Researcher: The target is a Bacillus hydrolase, and the site spans several helices, a stretch of strand and nearby loops. The binder is a nanobody.

Target sequence: MDNDLQKKIDILGLKVMDEKAYNKYLEPYKKENNKAGIDVDRFKYYKLYGEHHVLYSMEYLERTSMEELLEKDKNNYSFFVKE

Starting nanobody: EVQLVESGGGLVQPGGSLRLSCAASGRTSSIDTMAWFRQAPGQEREFVAGISRSGRFTLYADSVRGRFTNSRDNSKNTLYLQMNSLRAEDTAVYYCAAILRGGIGGLFGLGNYQYWGQGTLVTVSS

Predicted complex (target, then binder):
């Protein structure tokens, strides 16, 4: 529900995808992702890990448990910050 | 731009092994994380294995952990996937994917990878 989704956003520290972030980080790769059947416009949230922007869709956040999201957050930190 | 080309797919019996390669070309010095994904007919692409820029960190999907080994040779700009103890459910087209330094990056989401190969077919059948 909205409260559960907002809790995930808050705990993970996700940012809302705005026009500046979209134009800088997603737009240049839209063509390649479309080839893979991925509509990048669905990604409404993101988080910075060092220099990297990890994307989150509302659908993914809704279907994925908080426990799994936190586990993936730790892995992203290792790959993009501790590396 | 970066181009990725997979090779090494083929037909193998259950319990067999294959080694996949992904050769990167173009602006390869900008490549950060690389990964393997796979897609069975009628299924979404799913994460198989990821490896960090230096190769220091690796991550595997639960379904392949212990059977597949992801590695990279940065001097050759090549990513490898050693697949052992293959099962029928491993049958899929295997794709190589890459994230650039300082770009969009995420290990599991398809929209977090900027470059993709064309795929190589692995068939595990008696």
């Amino acid at each position: 529900m909205d409260n559960d989704l907002q809790k995930k956003i808050d705990i993970l520290g996700l940012k809302v995808m705005d026009e500046k972030a979209y134009n800088k980080y997603l737009e240049p790769y839209k063509k390649e992702n479309n080839k893979a059947g991925i509509d990048v416009d669905r990604f409404k949230y993101y988080k910075l890990y060092g220099e990297h922007h990890v994307l989150y869709s509302m659908e993914y956040l809704e279907r994925t448990s908080m426990e799994e999201l936190l586990e993936k957050d730790k892995n992203n930190y290792s790959f993009f910050v501790k590396e | 731009e970066v181009q990725l080309v997979e090779s090494g797919g083929g037909l193998v019996q259950p319990g067999g092994s294959l080694r996949l390669s992904c050769a990167a070309s173009g602006r390869t010095s900008s490549i950060d994380t690389m990964a393997w994904f796979r897609q069975a007919p009628g299924q979404e692409r799913e994460f198989v294995a990821g490896i960090s820029r230096s190769g220091r960190f690796t991550l595997y999907a639960d379904s392949v952990r212990g059977r597949f080994t992801n590695s990279r040779d940065n001097s050759k700009n090549t990513l490898y996937l050693q697949m052992n103890s293959l099962r029928a459910e491993d049958t899929a087209v295997y794709y190589c994917a890459a994230i650039l330094r300082g770009g969009i990056g995420g290990l599991f989401g398809l929209g977090n990878y900027q470059y993709w190969g064309q795929g190589t077919l692995v068939t595990v059948s008696s």

Modeller: All structures and binding outcomes here are computed, not measured. Numbering runs sequentially along each chain, without an antibody scheme.

Initially, the binder's CDR1 and CDR2 loops gather around target Phe79, Phe80 and Glu83, while CDR3 pairs its backbone with the target strand at His53 and Val54.

Researcher: Verdict on S52Y+L107I, in CDR2 and CDR3?

Modeller: Detrimental, by prediction, so the start remains the running best. Binder Ser52 hydrogen-bonds to target Glu83, and binder Leu107 rests against target Asn75, Phe79 and Phe80. Tyrosine may crowd this patch, but the variant cannot be placed reliably.

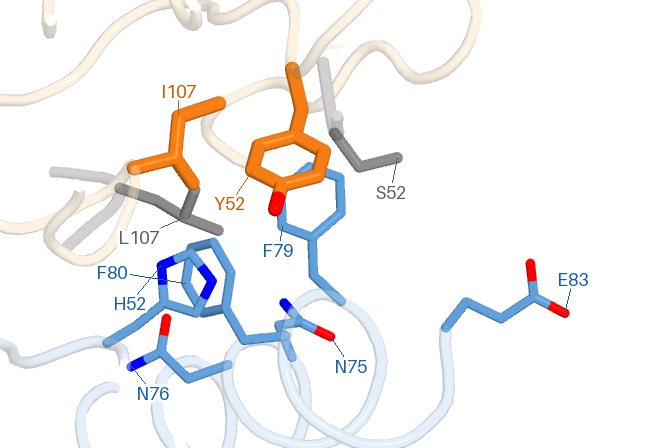
S52Y+L107I near target Phe79, Phe80 and Glu83, with old side chains gray, new ones orange and target residues blue. In every panel, a dashed line is a polar contact in that particular model; the text counts only contacts that most of the models share.

Researcher: Tell me if G102R+F108D+G111W, all in CDR3, compromises binding.

Modeller: It doesn't; predicted binding strengthens, making this the running best. Binder Asp108 forms a salt bridge with target Lys72, where phenylalanine only packed. Binder Trp111 leans on target Ile38, which glycine only grazed. Binder Arg102 makes little contact, and binder Asn112 loses target Leu55. Charge pairing and added packing plausibly help, though neither is isolated.

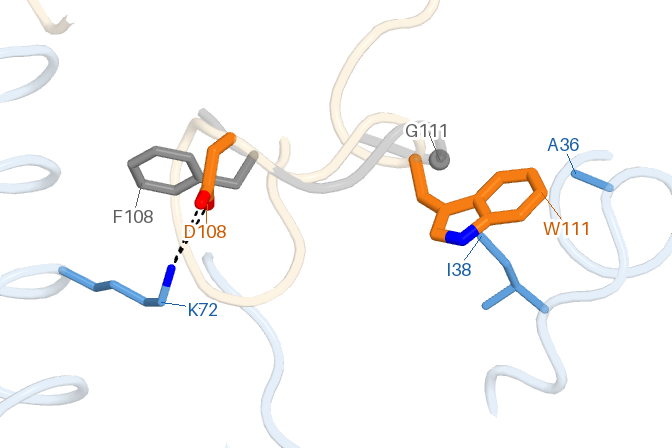
G111W and F108D near target Ile38 and Lys72, with the old binder overlaid on the new pose.

Researcher: Is the CDR3 variant G103D+L107Y worse at binding than the running best?

Modeller: Yes, it is predicted to be far worse, with no dependable pose. Binder Gly103 had a backbone hydrogen bond with target His53, and binder Leu107 lay against target Phe79 and Phe80. Larger, more polar replacements may fit poorly there.

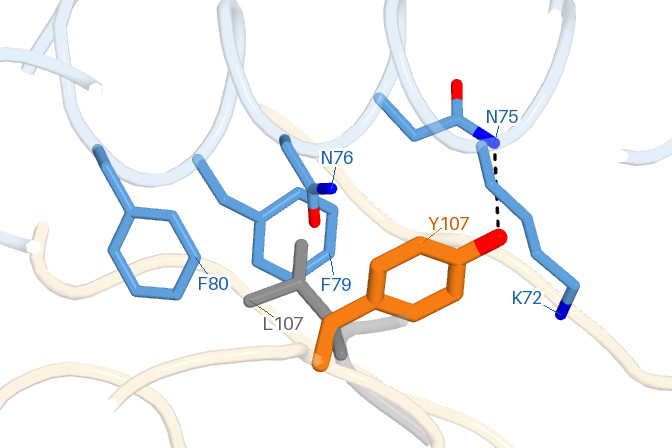
L107Y beside target Asn75, Phe79 and Phe80.

Researcher: Say what I104V+G105S, in CDR3, does to the interaction.

Modeller: It loosens the modelled interaction. Both positions had only glancing contact in the running best. Binder Val104 now meets target Tyr29, His53 and Leu55, while binder Ser105 touches target Val54 and bonds to the His53 backbone. However, binder Leu100 loses its backbone hydrogen bond to target His52, which may outweigh those gains.

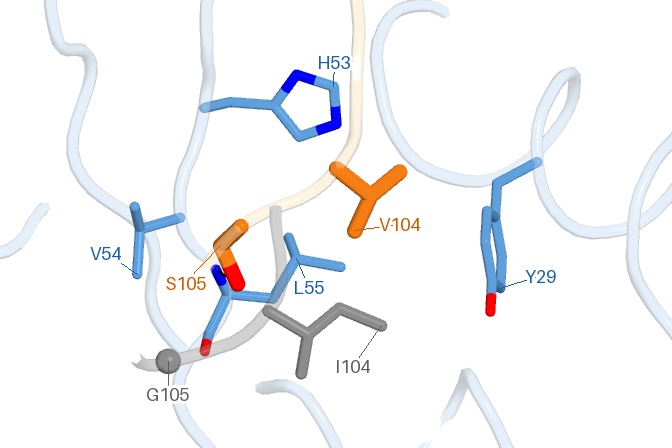
I104V+G105S near target Tyr29, His53, Val54 and Leu55, with the old binder overlaid on the new pose.

Researcher: Does T33G+R56D, in CDR1 and CDR2, improve recognition of the target?

Modeller: No, predicted recognition worsens greatly, and no reliable pose emerges. Glycine removes binder Thr33's packing against target Phe79 and Phe80. Binder Arg56 only brushed target Lys82 and Glu83, but aspartate there might repel the glutamate.

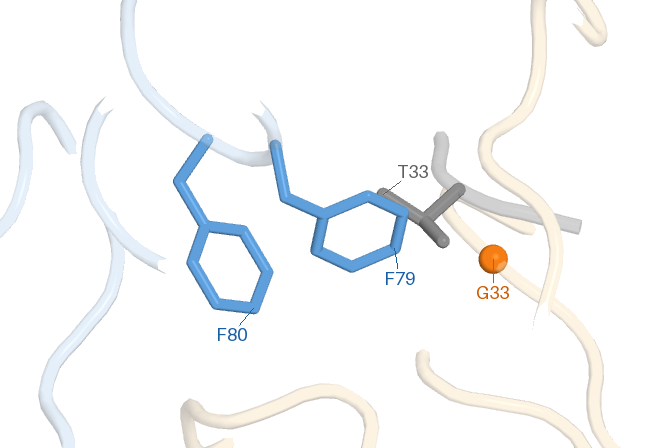
T33G beside target Phe79 and Phe80.

Researcher: Verdict on R102G+W111I, in CDR3?

Modeller: Detrimental in the predictions. Binder position 102 stays marginal, and Ile111 keeps target Ile38 while adding Val40 and Phe43. Elsewhere, binder Thr33, Gly103 and Leu107 lose contacts with target Phe79, His53 and Asn75, respectively. The cost may therefore lie away from the mutations.

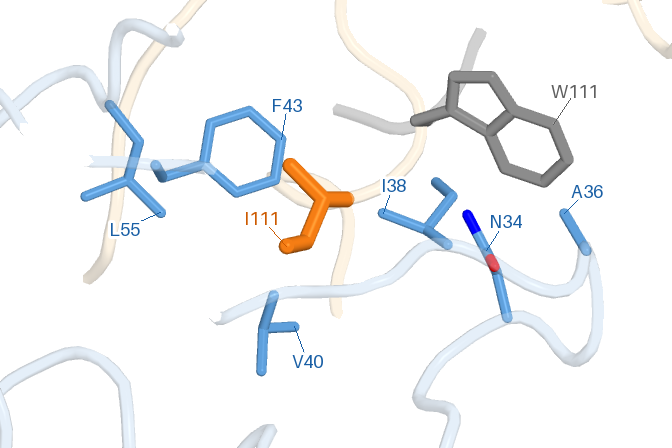
W111I among target Ile38, Val40 and Phe43.

Researcher: Tell me if F57L+L107H, in CDR2 and CDR3, compromises binding.

Modeller: Yes, predicted binding suffers. Binder Leu57 keeps target Ser78 and Phe79 but trades Lys82 for Glu83, which binder Arg53 releases. Binder His107 gains hydrogen bonds to target Asn76 but loses leucine's contact with Phe80. The polar bonds may not repay the lost hydrophobic packing.

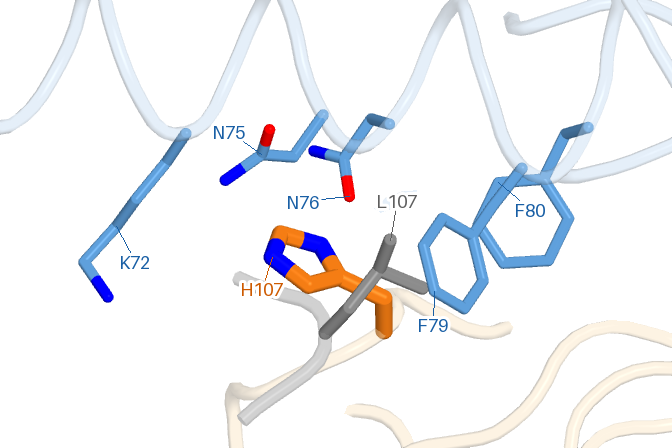
L107H near target Asn76, Phe79 and Phe80.

Researcher: Is the CDR2 variant S52E+F57H a worse binder than the running best?

Modeller: Yes, far worse by prediction, and its placement is uncertain. Replacing binder Ser52 puts a negative charge where a hydroxyl bonded to target Glu83, suggesting repulsion. Histidine may also cover target Ser78, Phe79 and Lys82 less well than binder Phe57.

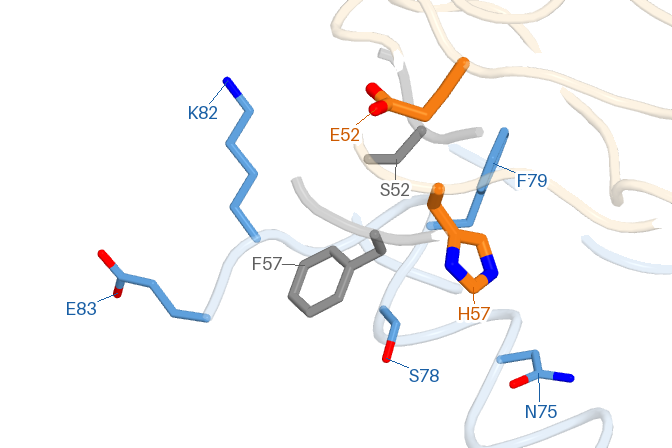
S52E+F57H near target Ser78, Phe79, Lys82 and Glu83.

Researcher: Say what R53G+S54T+R102I, spanning CDR2 and CDR3, does to the interaction.

Modeller: It greatly loosens the computed interaction, leaving no trustworthy pose. Binder Arg53 packed against target Glu83 and binder Ser54 hydrogen-bonded to it, whereas binder Arg102 was peripheral. Disturbing the hold on that glutamate is one possible cause.

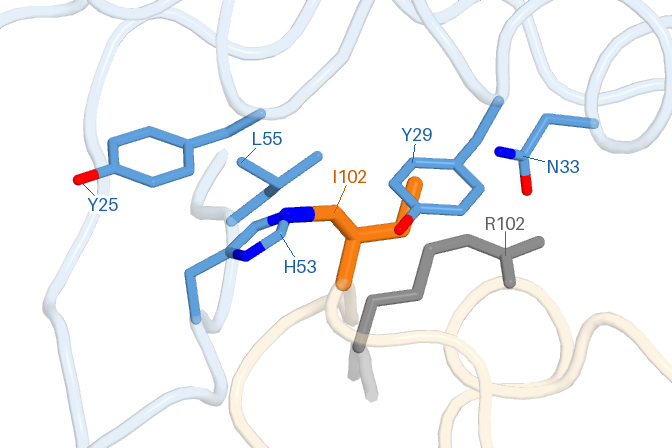
R102I near target Tyr25, Tyr29 and His53.

Researcher: Does D108K+W111S, in CDR3, improve recognition?

Modeller: No, modelled recognition worsens. Binder Lys108 loses the salt bridge to target Lys72 and finds no lasting partner, while binder Ser111 only skims target Ile38. This fits the earlier inference that the acid, the bulky ring or both are useful.

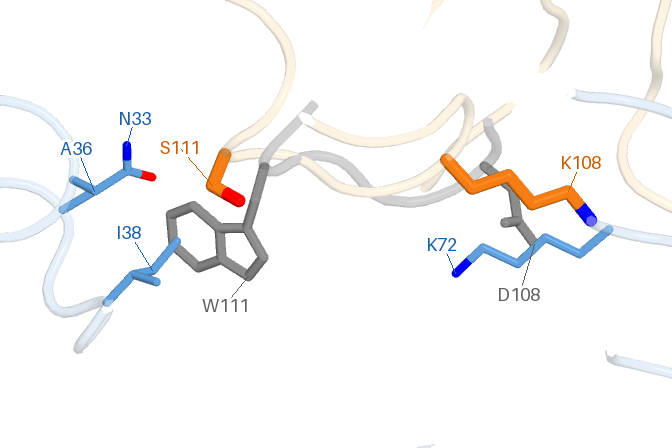
D108K+W111S near target Ile38 and Lys72.

Researcher: Verdict on W111I+Q114D, also in CDR3?

Modeller: Detrimental, as computed. Binder Ile111 contacts target Ile38 as tryptophan did, and binder Asp114 loses only glutamine's faint touch on target Tyr29. The contacts don't explain the decline.

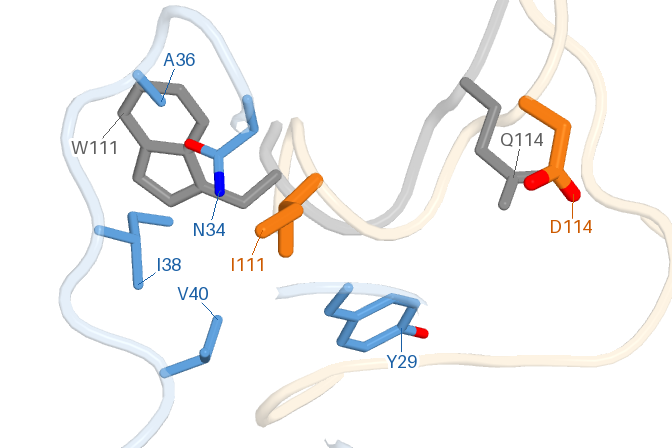
W111I+Q114D near target Tyr29 and Ile38.

Researcher: Tell me if S54H+R102L, in CDR2 and CDR3, compromises binding.

Modeller: Yes, binding is expected to weaken. Binder His54 keeps the backbone bond to target Glu83 but replaces serine's side-chain hydrogen bond with packing. Binder Leu102 engages target Tyr29 and Glu51 more than arginine did, and binder Arg56 reaches target Glu83. The lost hydroxyl may matter more than these additions.

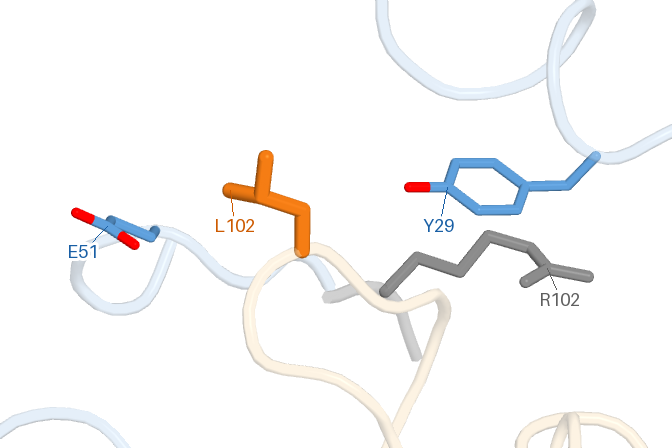
R102L near target Tyr29 and Glu51, with the old binder overlaid on the new pose.

Researcher: Is F57M+G106F, in CDR2 and CDR3, worse than the running best?

Modeller: Yes, its predicted binding is worse. Binder Phe106 reaches target Val54, Tyr56, Tyr60 and Lys72, where glycine offered little. But binder Met57 gives up target Ser78 and Lys82 while gaining Glu83, and binder Arg53 and Leu100 lose contacts with target Glu83 and His52, respectively. Those losses may dominate.

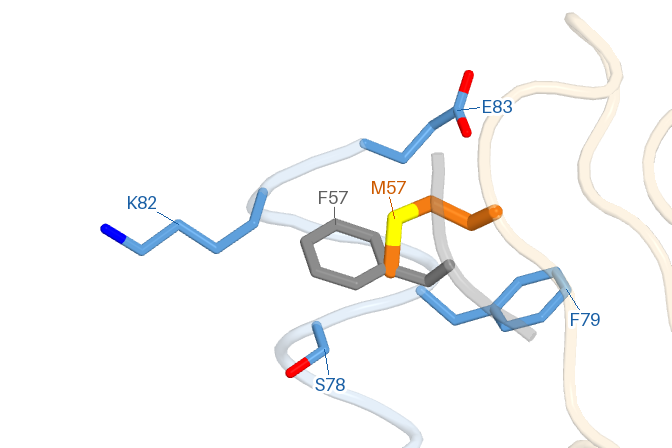
F57M beside target Ser78, Phe79, Lys82 and Glu83.

Researcher: Say what G105L+N112D, in CDR3, does to the interaction.

Modeller: It greatly tightens the predicted interaction and becomes the running best. Where glycine grazed target Val54, binder Leu105 nestles among target His52, Val54, Asn76 and Phe80 and bonds to the His53 backbone. Binder Asp112 hydrogen-bonds to target Tyr29, whereas asparagine had no stable partner.

The pose also shifts. Binder Gly106 pairs with target Leu55's backbone. Binder Leu107 moves to target Phe43 and Leu55, leaving Asn75, Phe79 and Phe80 to binder Trp111. The new leucine may anchor this arrangement, but neither mutation is tested alone.

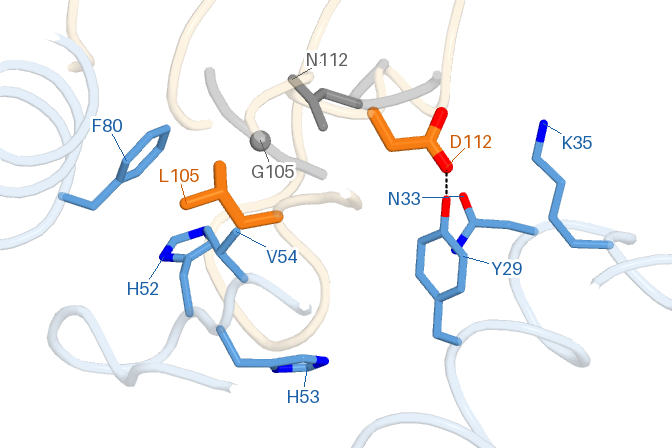
G105L+N112D near target Tyr29, His52, Val54 and Phe80, with the old binder overlaid on the new pose.

Researcher: Does G55N+D108R, in CDR2 and CDR3, improve recognition?

Modeller: No, predicted recognition worsens sharply, with no credible pose. In the shifted running best, binder Asp108 forms a salt bridge with target Arg42 and hydrogen bonds with Leu55, Ser57 and Tyr60. Arginine would probably disrupt this network. Binder Gly55 hardly meets target Glu83, though replacing it could strain CDR2.

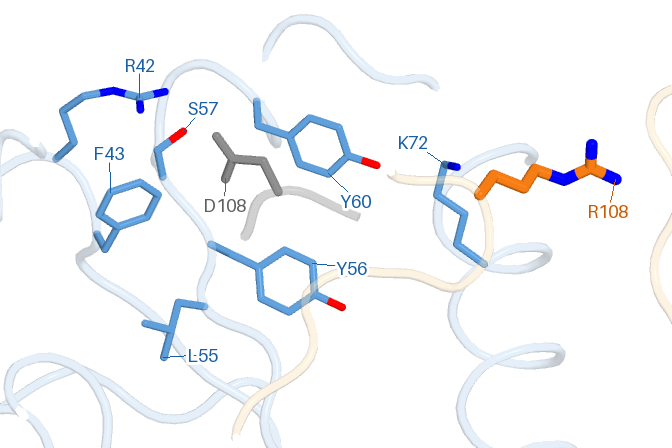
D108R near target Arg42, Ser57 and Tyr60, with the variant overlaid on the earlier pose.

Researcher: Verdict on L105G+D108F+D112P, in CDR3?

Modeller: Strongly detrimental, by prediction. The pose shifts, and binder Gly105 keeps the backbone bond to target His53 without leucine's packing. Binder Phe108 exchanges the polar network for contact with target Lys72, and binder Pro112 leaves target Tyr29 for Phe43 and Leu55. Backbone pairing with target Glu51 and Leu55 also disappears, suggesting that the replaced side chains help align the loop.

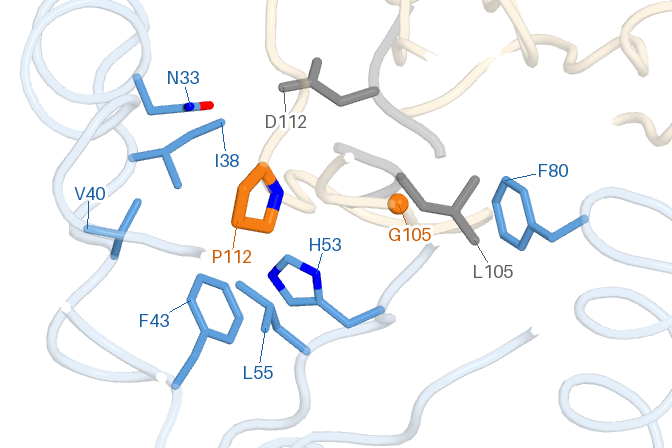
L105G and D112P near target Phe43, His53, Leu55 and Phe80.

Researcher: Tell me if L59S+D108E, in CDR2 and CDR3, compromises binding.

Modeller: Yes, modelled binding is compromised. Binder Ser59 largely loses leucine's packing against target Asn75 and Phe79. Binder Glu108 keeps the salt bridge to target Arg42 and adds Arg63, but loses the bond to Ser57's backbone. Either loss could be responsible.

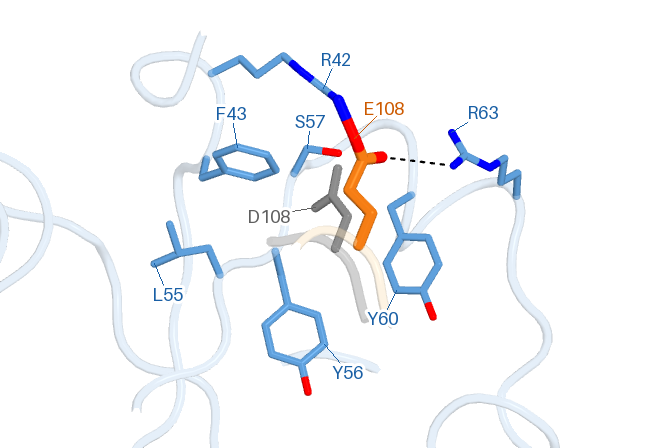
D108E near target Arg42, Ser57, Tyr60 and Arg63.

Researcher: Which design is best overall?

Modeller: The one from round fourteen, carrying G102R+G105L+F108D+G111W+N112D. It is predicted to bind far better than the start, with moderate confidence in its interface.

Final sequence: EVQLVESGGGLVQPGGSLRLSCAASGRTSSIDTMAWFRQAPGQEREFVAGISRSGRFTLYADSVRGRFTNSRDNSKNTLYLQMNSLRAEDTAVYYCAAILRRGILGLDGLWDYQYWGQGTLVTVSS

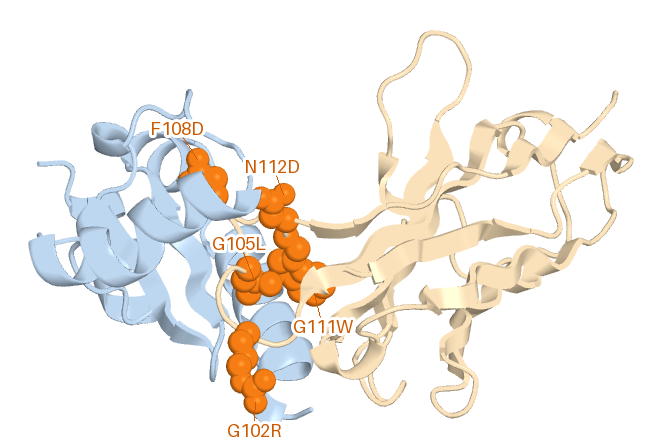
The final complex, with the target pale blue, the binder pale orange and side chains that differ from the start as orange spheres.

Researcher: What does this target want from a binder?

Modeller: The predictions favor covering target Phe79 and Phe80 with nonpolar surface, supplied by binder Thr33, Phe57, Leu59, Ile99, Leu105 and Trp111. They favor small hydroxyl side chains at binder 52 and 54 for target Glu83.

In CDR3, they favor Gly103 and Gly106 pairing with the target strand, and Leu107 packing beside it. Binder Asp108 complements target Arg42 and Ser57, binder Asp112 bonds to target Tyr29, and binder Arg102 pairs with target Glu51.

Because the mutations come in groups, these preferences are inferences. The predictions argue against bulk at binder 52, positive charge at 108, trimming the side chains over the target's phenylalanines, and adding contacts at the expense of existing backbone hydrogen bonds.